The surface covered by this minibinder, on a bacterial DUF192 domain-containing protein, centred on the edge of a β-strand bearing a tryptophan. A short helix flanked one side, and loops carrying both charged and nonpolar side chains filled out the site.

Target sequence: MKAASVLPPTLFALLVAASPAQATAPCPPQVASQVRVATQVFRVEVAAGEAERARGLSGRKSLPAGSGMWFVFPAPGKHAFWMQDMAFAIDLVWIGPDRRVLGAQGLTPCGPRDCPVQHPPAPVAFVLEVNAGAFAGKPGDRVEWTCSP

Starting binder: MAESPAARRRRQARALRRLEELMERHGISADDIEPEALARLERIVSAYPDMPLRTMEELLLEAKEGDTADEFAHA

Modelled complex:
């Protein structure tokens, strides 16, 4: 009477084997050289200062294939954009503070009399701009970046 | 060649007068707009003095409704 309960000594299993490295955020977004969205990778020039963001791609003749501009804001917000002084069409990609695509839209150069303001669908922390038709991602896609060594 | 400082100031002053005229047309006084939103609107208009009138009107109406963008940038 009284069965002794057998406690297996399973507590000596050092389950260290399932720990992925914490290298998932190795570099600041302000010094990114590439941005990945889904299966696409773009080489980026960064606009992280106020003057750089204000200028954007305006005044440029073109954007090389596979390249983009990576806008980094100091805080999430309703950051608006316009196509004034743009010479070519782009895809503008709105990216939230959770590093996911909120939406994207194709934009064409505006004329001298009508240059509508473009508003994000929700607060954004980043914007990616690439050549028109180059973006193949969708809302909810994860956004990642890497930096040059 | 870069625009002279005097020419730049004249273009900015003209743009701000256009904004004042739009405000009058819409029956909007400076007191109808939150002070921070008005200051941002005037900064944007001064930064882009060749802004089309329709764009300026859009920004004005947004500022009055409290829907002011936090930052305004070229694509």
């Amino acid at each position: 009477m009284k069965a002794a309960s057998v406690l297996p000594p399973t507590l000596f299993a050092l389950l260290v084997a399932a720990s992925p490295a914490q290298a998932t955020a190795p570099c600041p977004p302000q010094v990114a050289s590439q941005v990945r969205v889904a299966t696409q990778v773009f080489r980026v020039e960064v606009a992280a200062g106020e003057a750089e963001r204000a200028r954007g791609l305006s005044g440029r003749k073109s954007l090389p294939a596979g390249s983009g501009m990576w806008f980094v804001f100091p805080a999430p917000g309703k950051h608006a954009f316009w196509m004034q002084d743009m010479a070519f069409a782009i895809d503008l990609v709105w990216i939230g503070p959770d590093r996911r695509v909120l939406g994207a839209q194709g934009l064409t150069p505006c004329g001298p009399r009508d240059c509508p303001v473009q508003h994000p669908p929700a607060p954004v922390a980043f914007v990616l701009e690439v050549n028109a038709g180059a973006f193949a991602g969708k809302p909810g896609d994860r956004v990642e970046w890497t930096c040059s060594p | 060649m870069a625009e002279s400082p005097a020419a730049r100031r004249r273009r900015q002053a003209r743009a701000l007068r256009r904004l004042e005229e739009l405000m009058e047309r819409h029956g909007i006084s400076a007191d109808d707009i939150e002070p921070e939103a008005l200051a941002r609107l005037e900064r944007i208009v001064s930064a882009y003095p060749d802004m089309p009138l329709r764009t300026m009107e859009e920004l004005l109406l947004e500022a009055k409704e409290g829907d002011t963008a936090d930052e305004f940038a070229h694509a």

The binder laid its C-terminal strand against the target's, pairing backbones with target A80 and W82, while its third helix and the preceding loop covered target W82 and the stretch from R113 to H119. All structures and binding effects here were computed, not measured, and may be mistaken. Each candidate carried one substitution in the binder and was compared with the parent, the best design up to that point.

The first candidate, E58K, reversed a charge in the third helix, where the glutamate had rested against target V117. The predicted effect was negative. The lysine formed a salt bridge with target D114 but gave up the valine contact. Binder R54 already paired with that aspartate in the parent, so a second positive partner may have added too little to cover the loss.

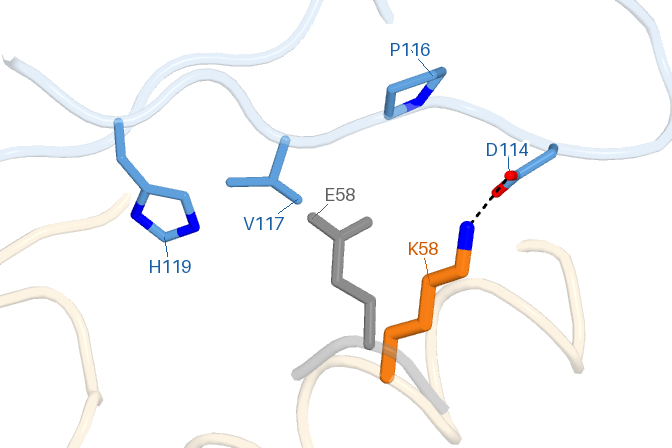
E58K beside target D114, P116, V117 and H119, with the old side chain in gray, the new one in orange and target residues in blue. In every panel, a dashed line is a polar contact in that particular model; a bond that most other predictions lack is treated as absent in the text.

H74Y changed a strand histidine that hydrogen-bonded to the backbone of target A54 and Q84 and also touched target R55, S58 and W82. Predicted affinity fell sharply. No reliable bound arrangement emerged, so any explanation is tentative, but a larger rigid ring may have been hard to fit among so many neighbours.

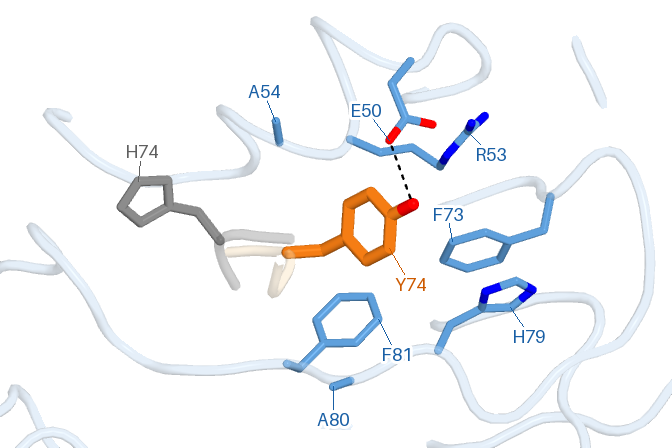
H74Y with target E50, R53, A54, F73, H79, A80 and F81.

In the loop before the third helix, M51S replaced a methionine that lay against target W82. Predicted binding was weaker, and the complex could not be modelled with confidence. A short, polar serine would probably leave bare some of the tryptophan surface that methionine had covered.

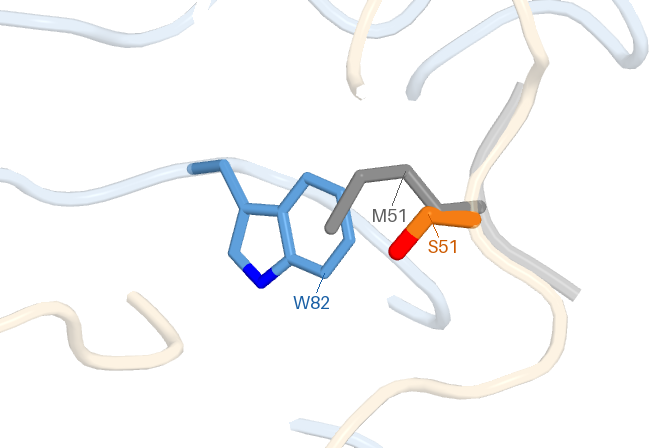
M51S and target W82.

A73L enlarged a strand alanine that touched target R53 and F81 and paired through its backbone with target A80 and W82. Predicted affinity stayed about level, and the substitution was not kept. Leucine additionally reached target A54 and F73, but neighbouring binder H74 lost its packing against target A54 and its hydrogen bond to target Q84. Gains and losses may have cancelled.

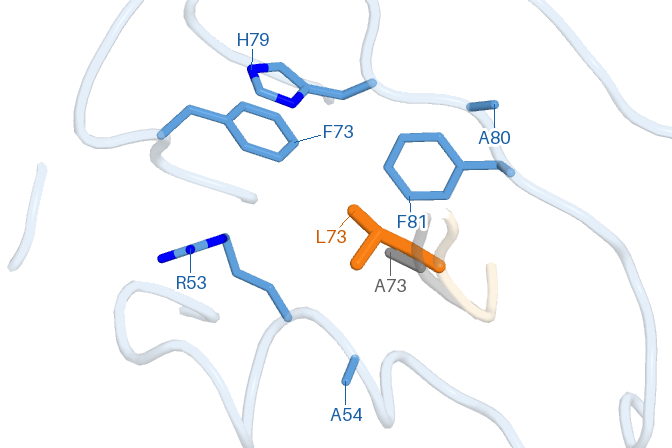
A73L among target R53, A54, F73, H79, A80 and F81.

D67E lengthened an acidic loop residue that had no lasting contact with the target. The predicted effect was neutral. Glutamate found no steady partner either, as might be expected of a conservative change outside the interface.

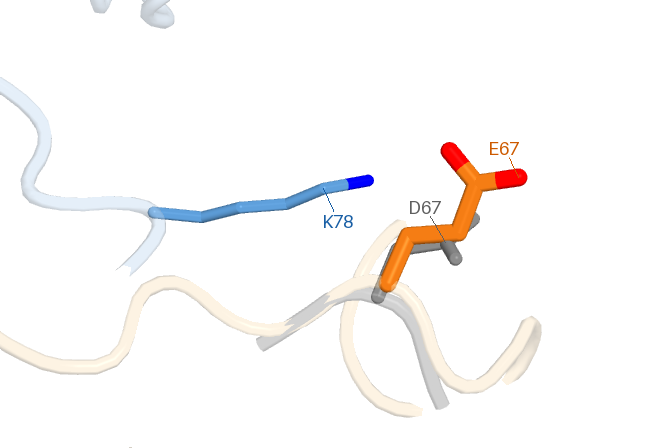
D67E shown with target K78.

Further along that loop, A69W put a tryptophan where alanine had only grazed target K78 and A80. Binding was predicted to be essentially unchanged. The ring settled against target A80, but one small patch at the rim apparently offered little to bury. The starting design remained the parent.

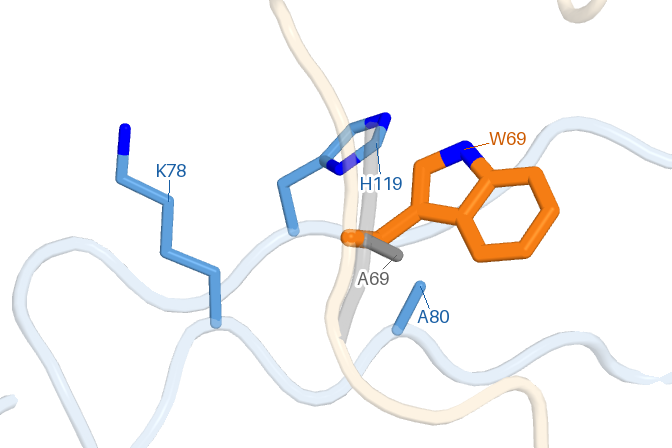
A69W near target K78, A80 and H119.

A75I altered the binder's last residue, whose backbone hydrogen-bonded with target L57 and W82. This was predicted to impair binding severely, and no dependable model of the complex resulted. Isoleucine branches right beside its backbone, and that bulk may have prevented the close approach those bonds required.

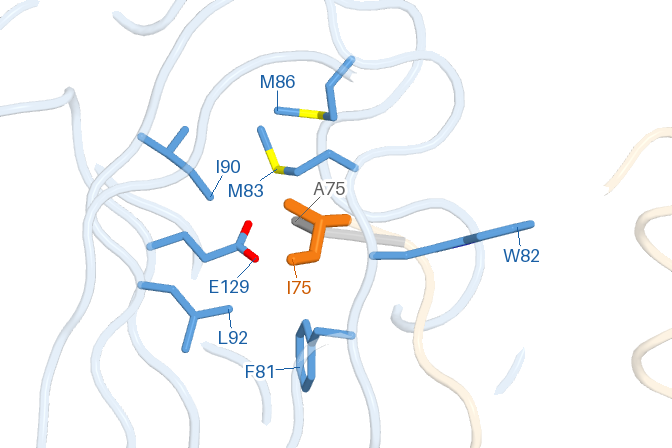
A75I with target F81, W82, M83, M86, I90, L92 and E129.

In the second helix, A47M extended an alanine that had made no steady contact with the target. Predicted affinity rose substantially, and this candidate became the parent. Methionine reached E50 and A54 on the target's helix. The binder's strand also gained contacts, F72 with target F81 and H74 through a backbone hydrogen bond with target R53. A long, flexible, nonpolar side chain probably filled unused space and helped seat the strand.

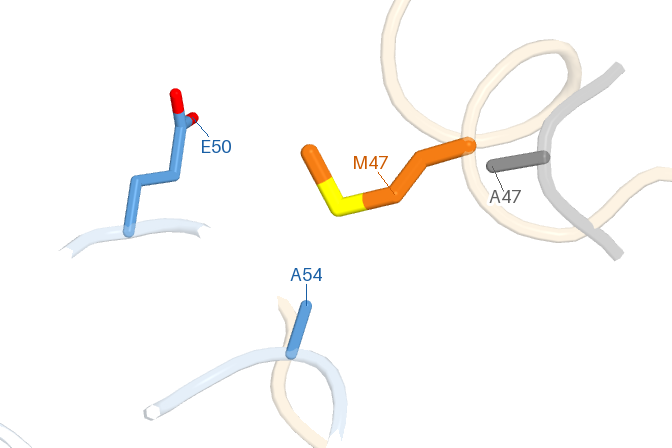
A47M facing target E50 and A54.

On this new parent, M51L exchanged the methionine lying against target W82 for another hydrophobic residue. Predicted binding was much weaker. Leucine still touched the tryptophan, so the contacts did not explain the drop. Taken with the serine result, it suggested that methionine's length and unbranched shape mattered, beyond simply being nonpolar.

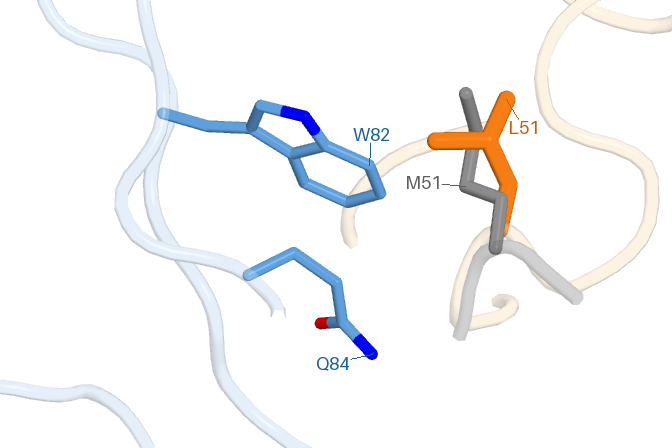
M51L next to target W82 and Q84.

E71T shortened a strand glutamate that formed a salt bridge with target R53 and leaned on target F73 and H79. The predicted effect was strongly negative. Threonine kept the backbone pairing with target A80 and hydrogen-bonded to target H79, but the salt bridge and the packing were gone, as was the backbone bond between binder H74 and target R53. The glutamate's reach and charge had likely helped hold that arginine in place.

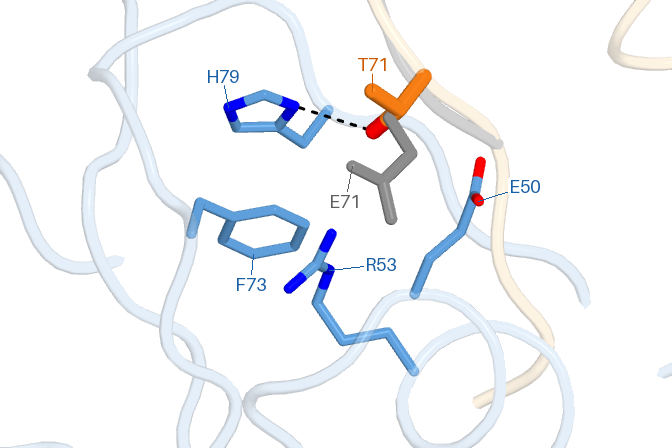
E71T with target E50, R53, F73 and H79.

E62K reversed the charge of a third-helix residue that hydrogen-bonded to target H119. Predicted affinity hardly moved, and the parent was retained. Lysine instead bonded to the backbone of target K78 and touched target A80. Other contacts shifted too: binder I44 met target W82 and binder Y48 met target S58 and Q84, while binder P52, D70 and F72 each lost an interaction. The interface seemed to have traded one set of contacts for a comparable one.

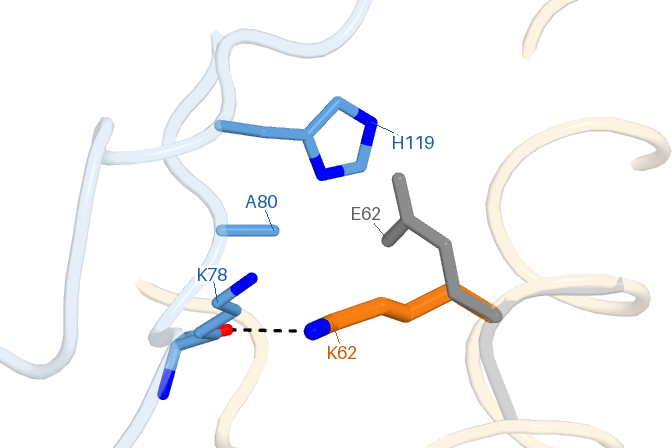
E62K with target K78, A80 and H119, the old binder overlaid on the new pose.

Y48P replaced a loop tyrosine that rested on target A54 and W82 and hydrogen-bonded to the backbone of A54. The substitution was expected to hurt binding badly. Proline made no lasting contact, and although binder P49 now touched target Q84, binder P52 lost target R113 and binder F72 lost target F81. Removing the aromatic ring was a likely cause, perhaps compounded by proline's constraint on the loop.

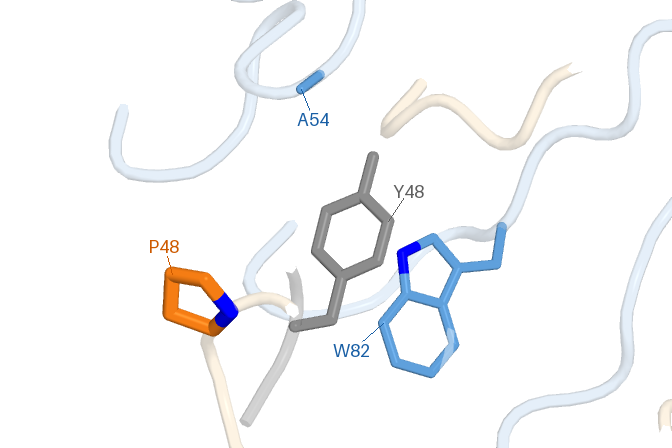
Y48P alongside target A54 and W82.

In the same loop, P52H changed a proline that sat against target W82 and R113. Predicted affinity fell. Histidine touched more residues, namely target Q84, P112, R113 and C115, and made a backbone hydrogen bond to Q84. However, it left the tryptophan, and binder F72 parted from target F81. The added peripheral contacts apparently could not replace that central packing, or perhaps the proline's stiffening of the loop.

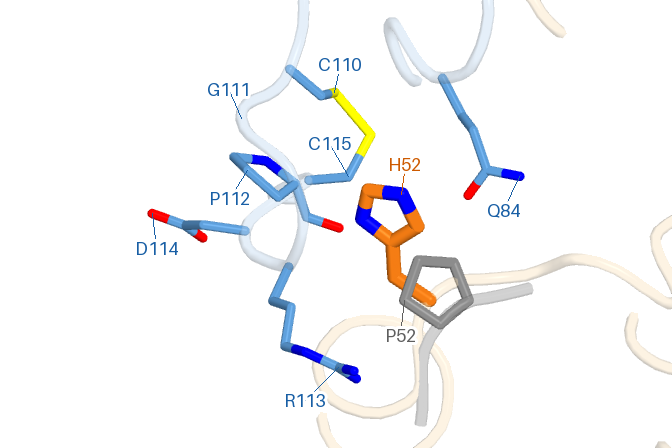
P52H with target Q84 and the target stretch from C110 to C115.

F72L trimmed a strand phenylalanine nestled among target A80, F81, W82 and V117. It was predicted to improve binding and joined A47M in the parent. Leucine kept all four contacts. Binder A75 gained one with target M86, whereas binder E71 lost target H79 and binder H74 lost its backbone-to-backbone bond with target A54. These changes gave no clear explanation, though a smaller hydrophobic side chain may have fitted the pocket more comfortably.

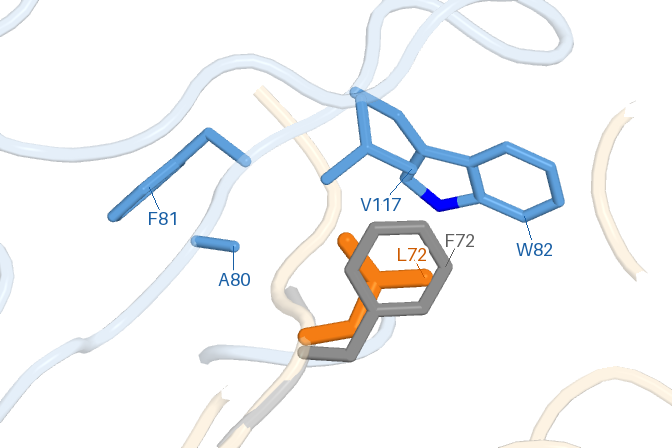
F72L among target A80, F81, W82 and V117.

H74R revisited the strand histidine, which now paired its backbone with target R53, bonded to the backbone of target A54 and Q84, and touched target R55, S58 and W82 as well. Predicted binding was stronger, and the arginine was carried forward with A47M and F72L. It preserved the bonds to target R53 and A54, hydrogen-bonded to target Q84 and added a salt bridge with target D85, while letting go of target R55, S58 and W82. Unlike the rigid tyrosine tried earlier, a flexible arginine could presumably bend out of the crowded spot and reach a complementary charge.

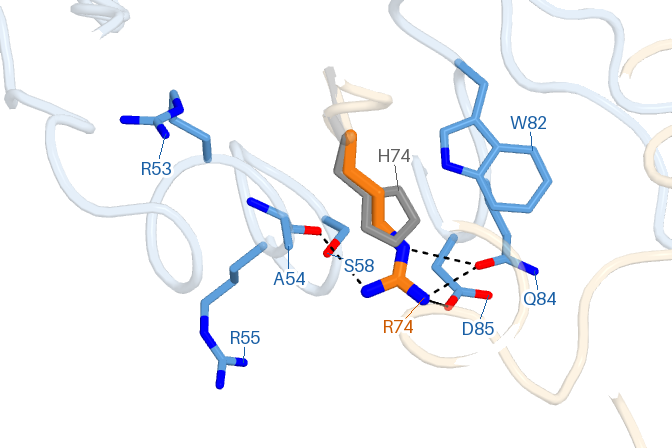
H74R with target R53, A54, R55, S58, W82, Q84 and D85.

L72Q placed an amide where leucine contacted target A80, F81, W82 and V117. Predicted affinity dropped steeply, and the binder could not be placed reliably. Glutamine is close to leucine in size, so polarity was the likelier problem: this pocket had accepted two hydrophobic residues and probably offered an amide few hydrogen-bonding partners.

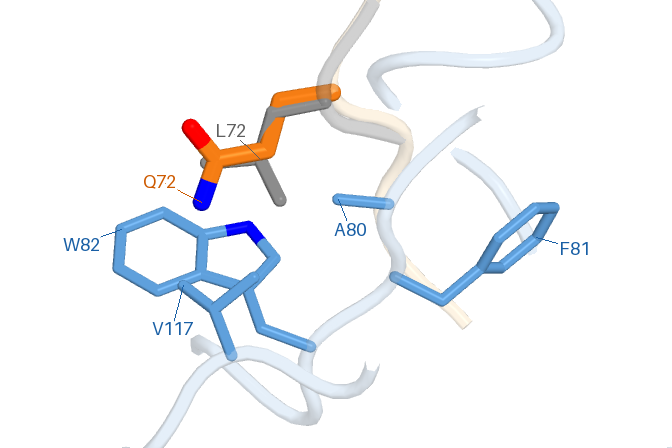
L72Q shown with target A80, F81, W82 and V117.

Y48G removed the tyrosine side chain that lay against target A54 and W82. The predicted effect was large and negative. Glycine held no steady contact, and binder R74 lost its hydrogen bond to target Q84. Since stiff proline and flexible glycine both fared poorly here, the missing tyrosine side chain was the simplest shared explanation.

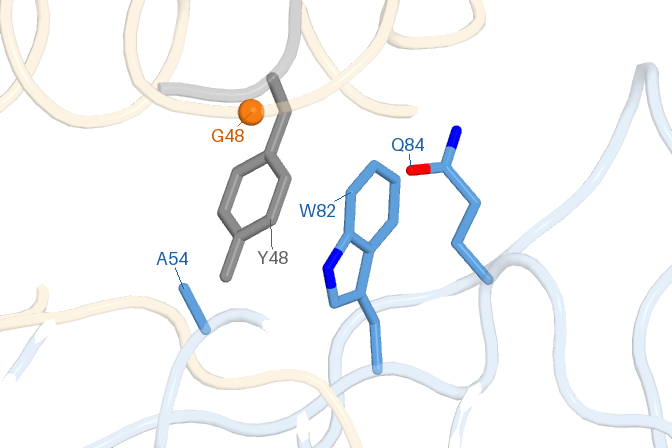
Y48G with target A54, W82 and Q84.

The best design overall was A47M+F72L+H74R. Its complex was modelled with confidence, and its predicted binding was much stronger than that of the starting design.

Final binder: MAESPAARRRRQARALRRLEELMERHGISADDIEPEALARLERIVSMYPDMPLRTMEELLLEAKEGDTADELARA

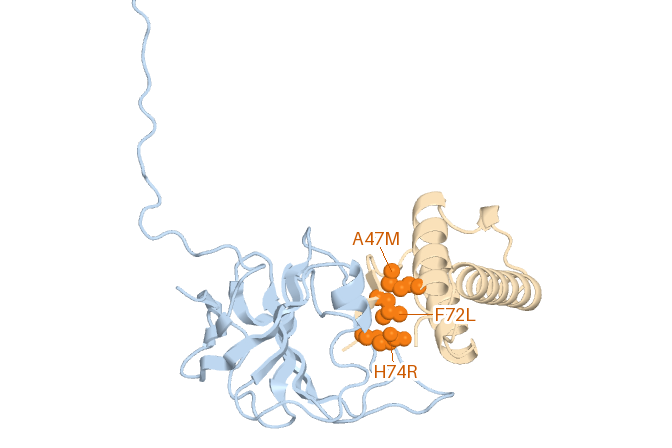
The whole final complex, with the target in pale blue, the binder in pale orange and side chains that differ from the start as orange spheres.

Against this target, the predictions favored a binder strand paired with the backbone of target A80 and W82, with nonpolar side chains gathered around that tryptophan. In the binder, this meant tyrosine at 48, methionine at 51, proline at 52 and a hydrophobic residue at 72, where leucine was preferred to phenylalanine. Methionine at 47 extended the packing onto the target's helix. Two long, charged residues flanked the pairing: glutamate at 71 for target R53, and arginine at 74 for target D85.

The predictions argued against polarity at binder position 72, a larger rigid ring at 74, branched bulk in place of alanine at 75, lysine in place of glutamate at 58, and substitutions that gave up or reshaped the packing on target W82. Positions 62, 67, 69 and 73 tolerated the one alternative tried at each, without predicted gain. New contacts were expected to help most when they used empty space and left the central packing and strand pairing intact.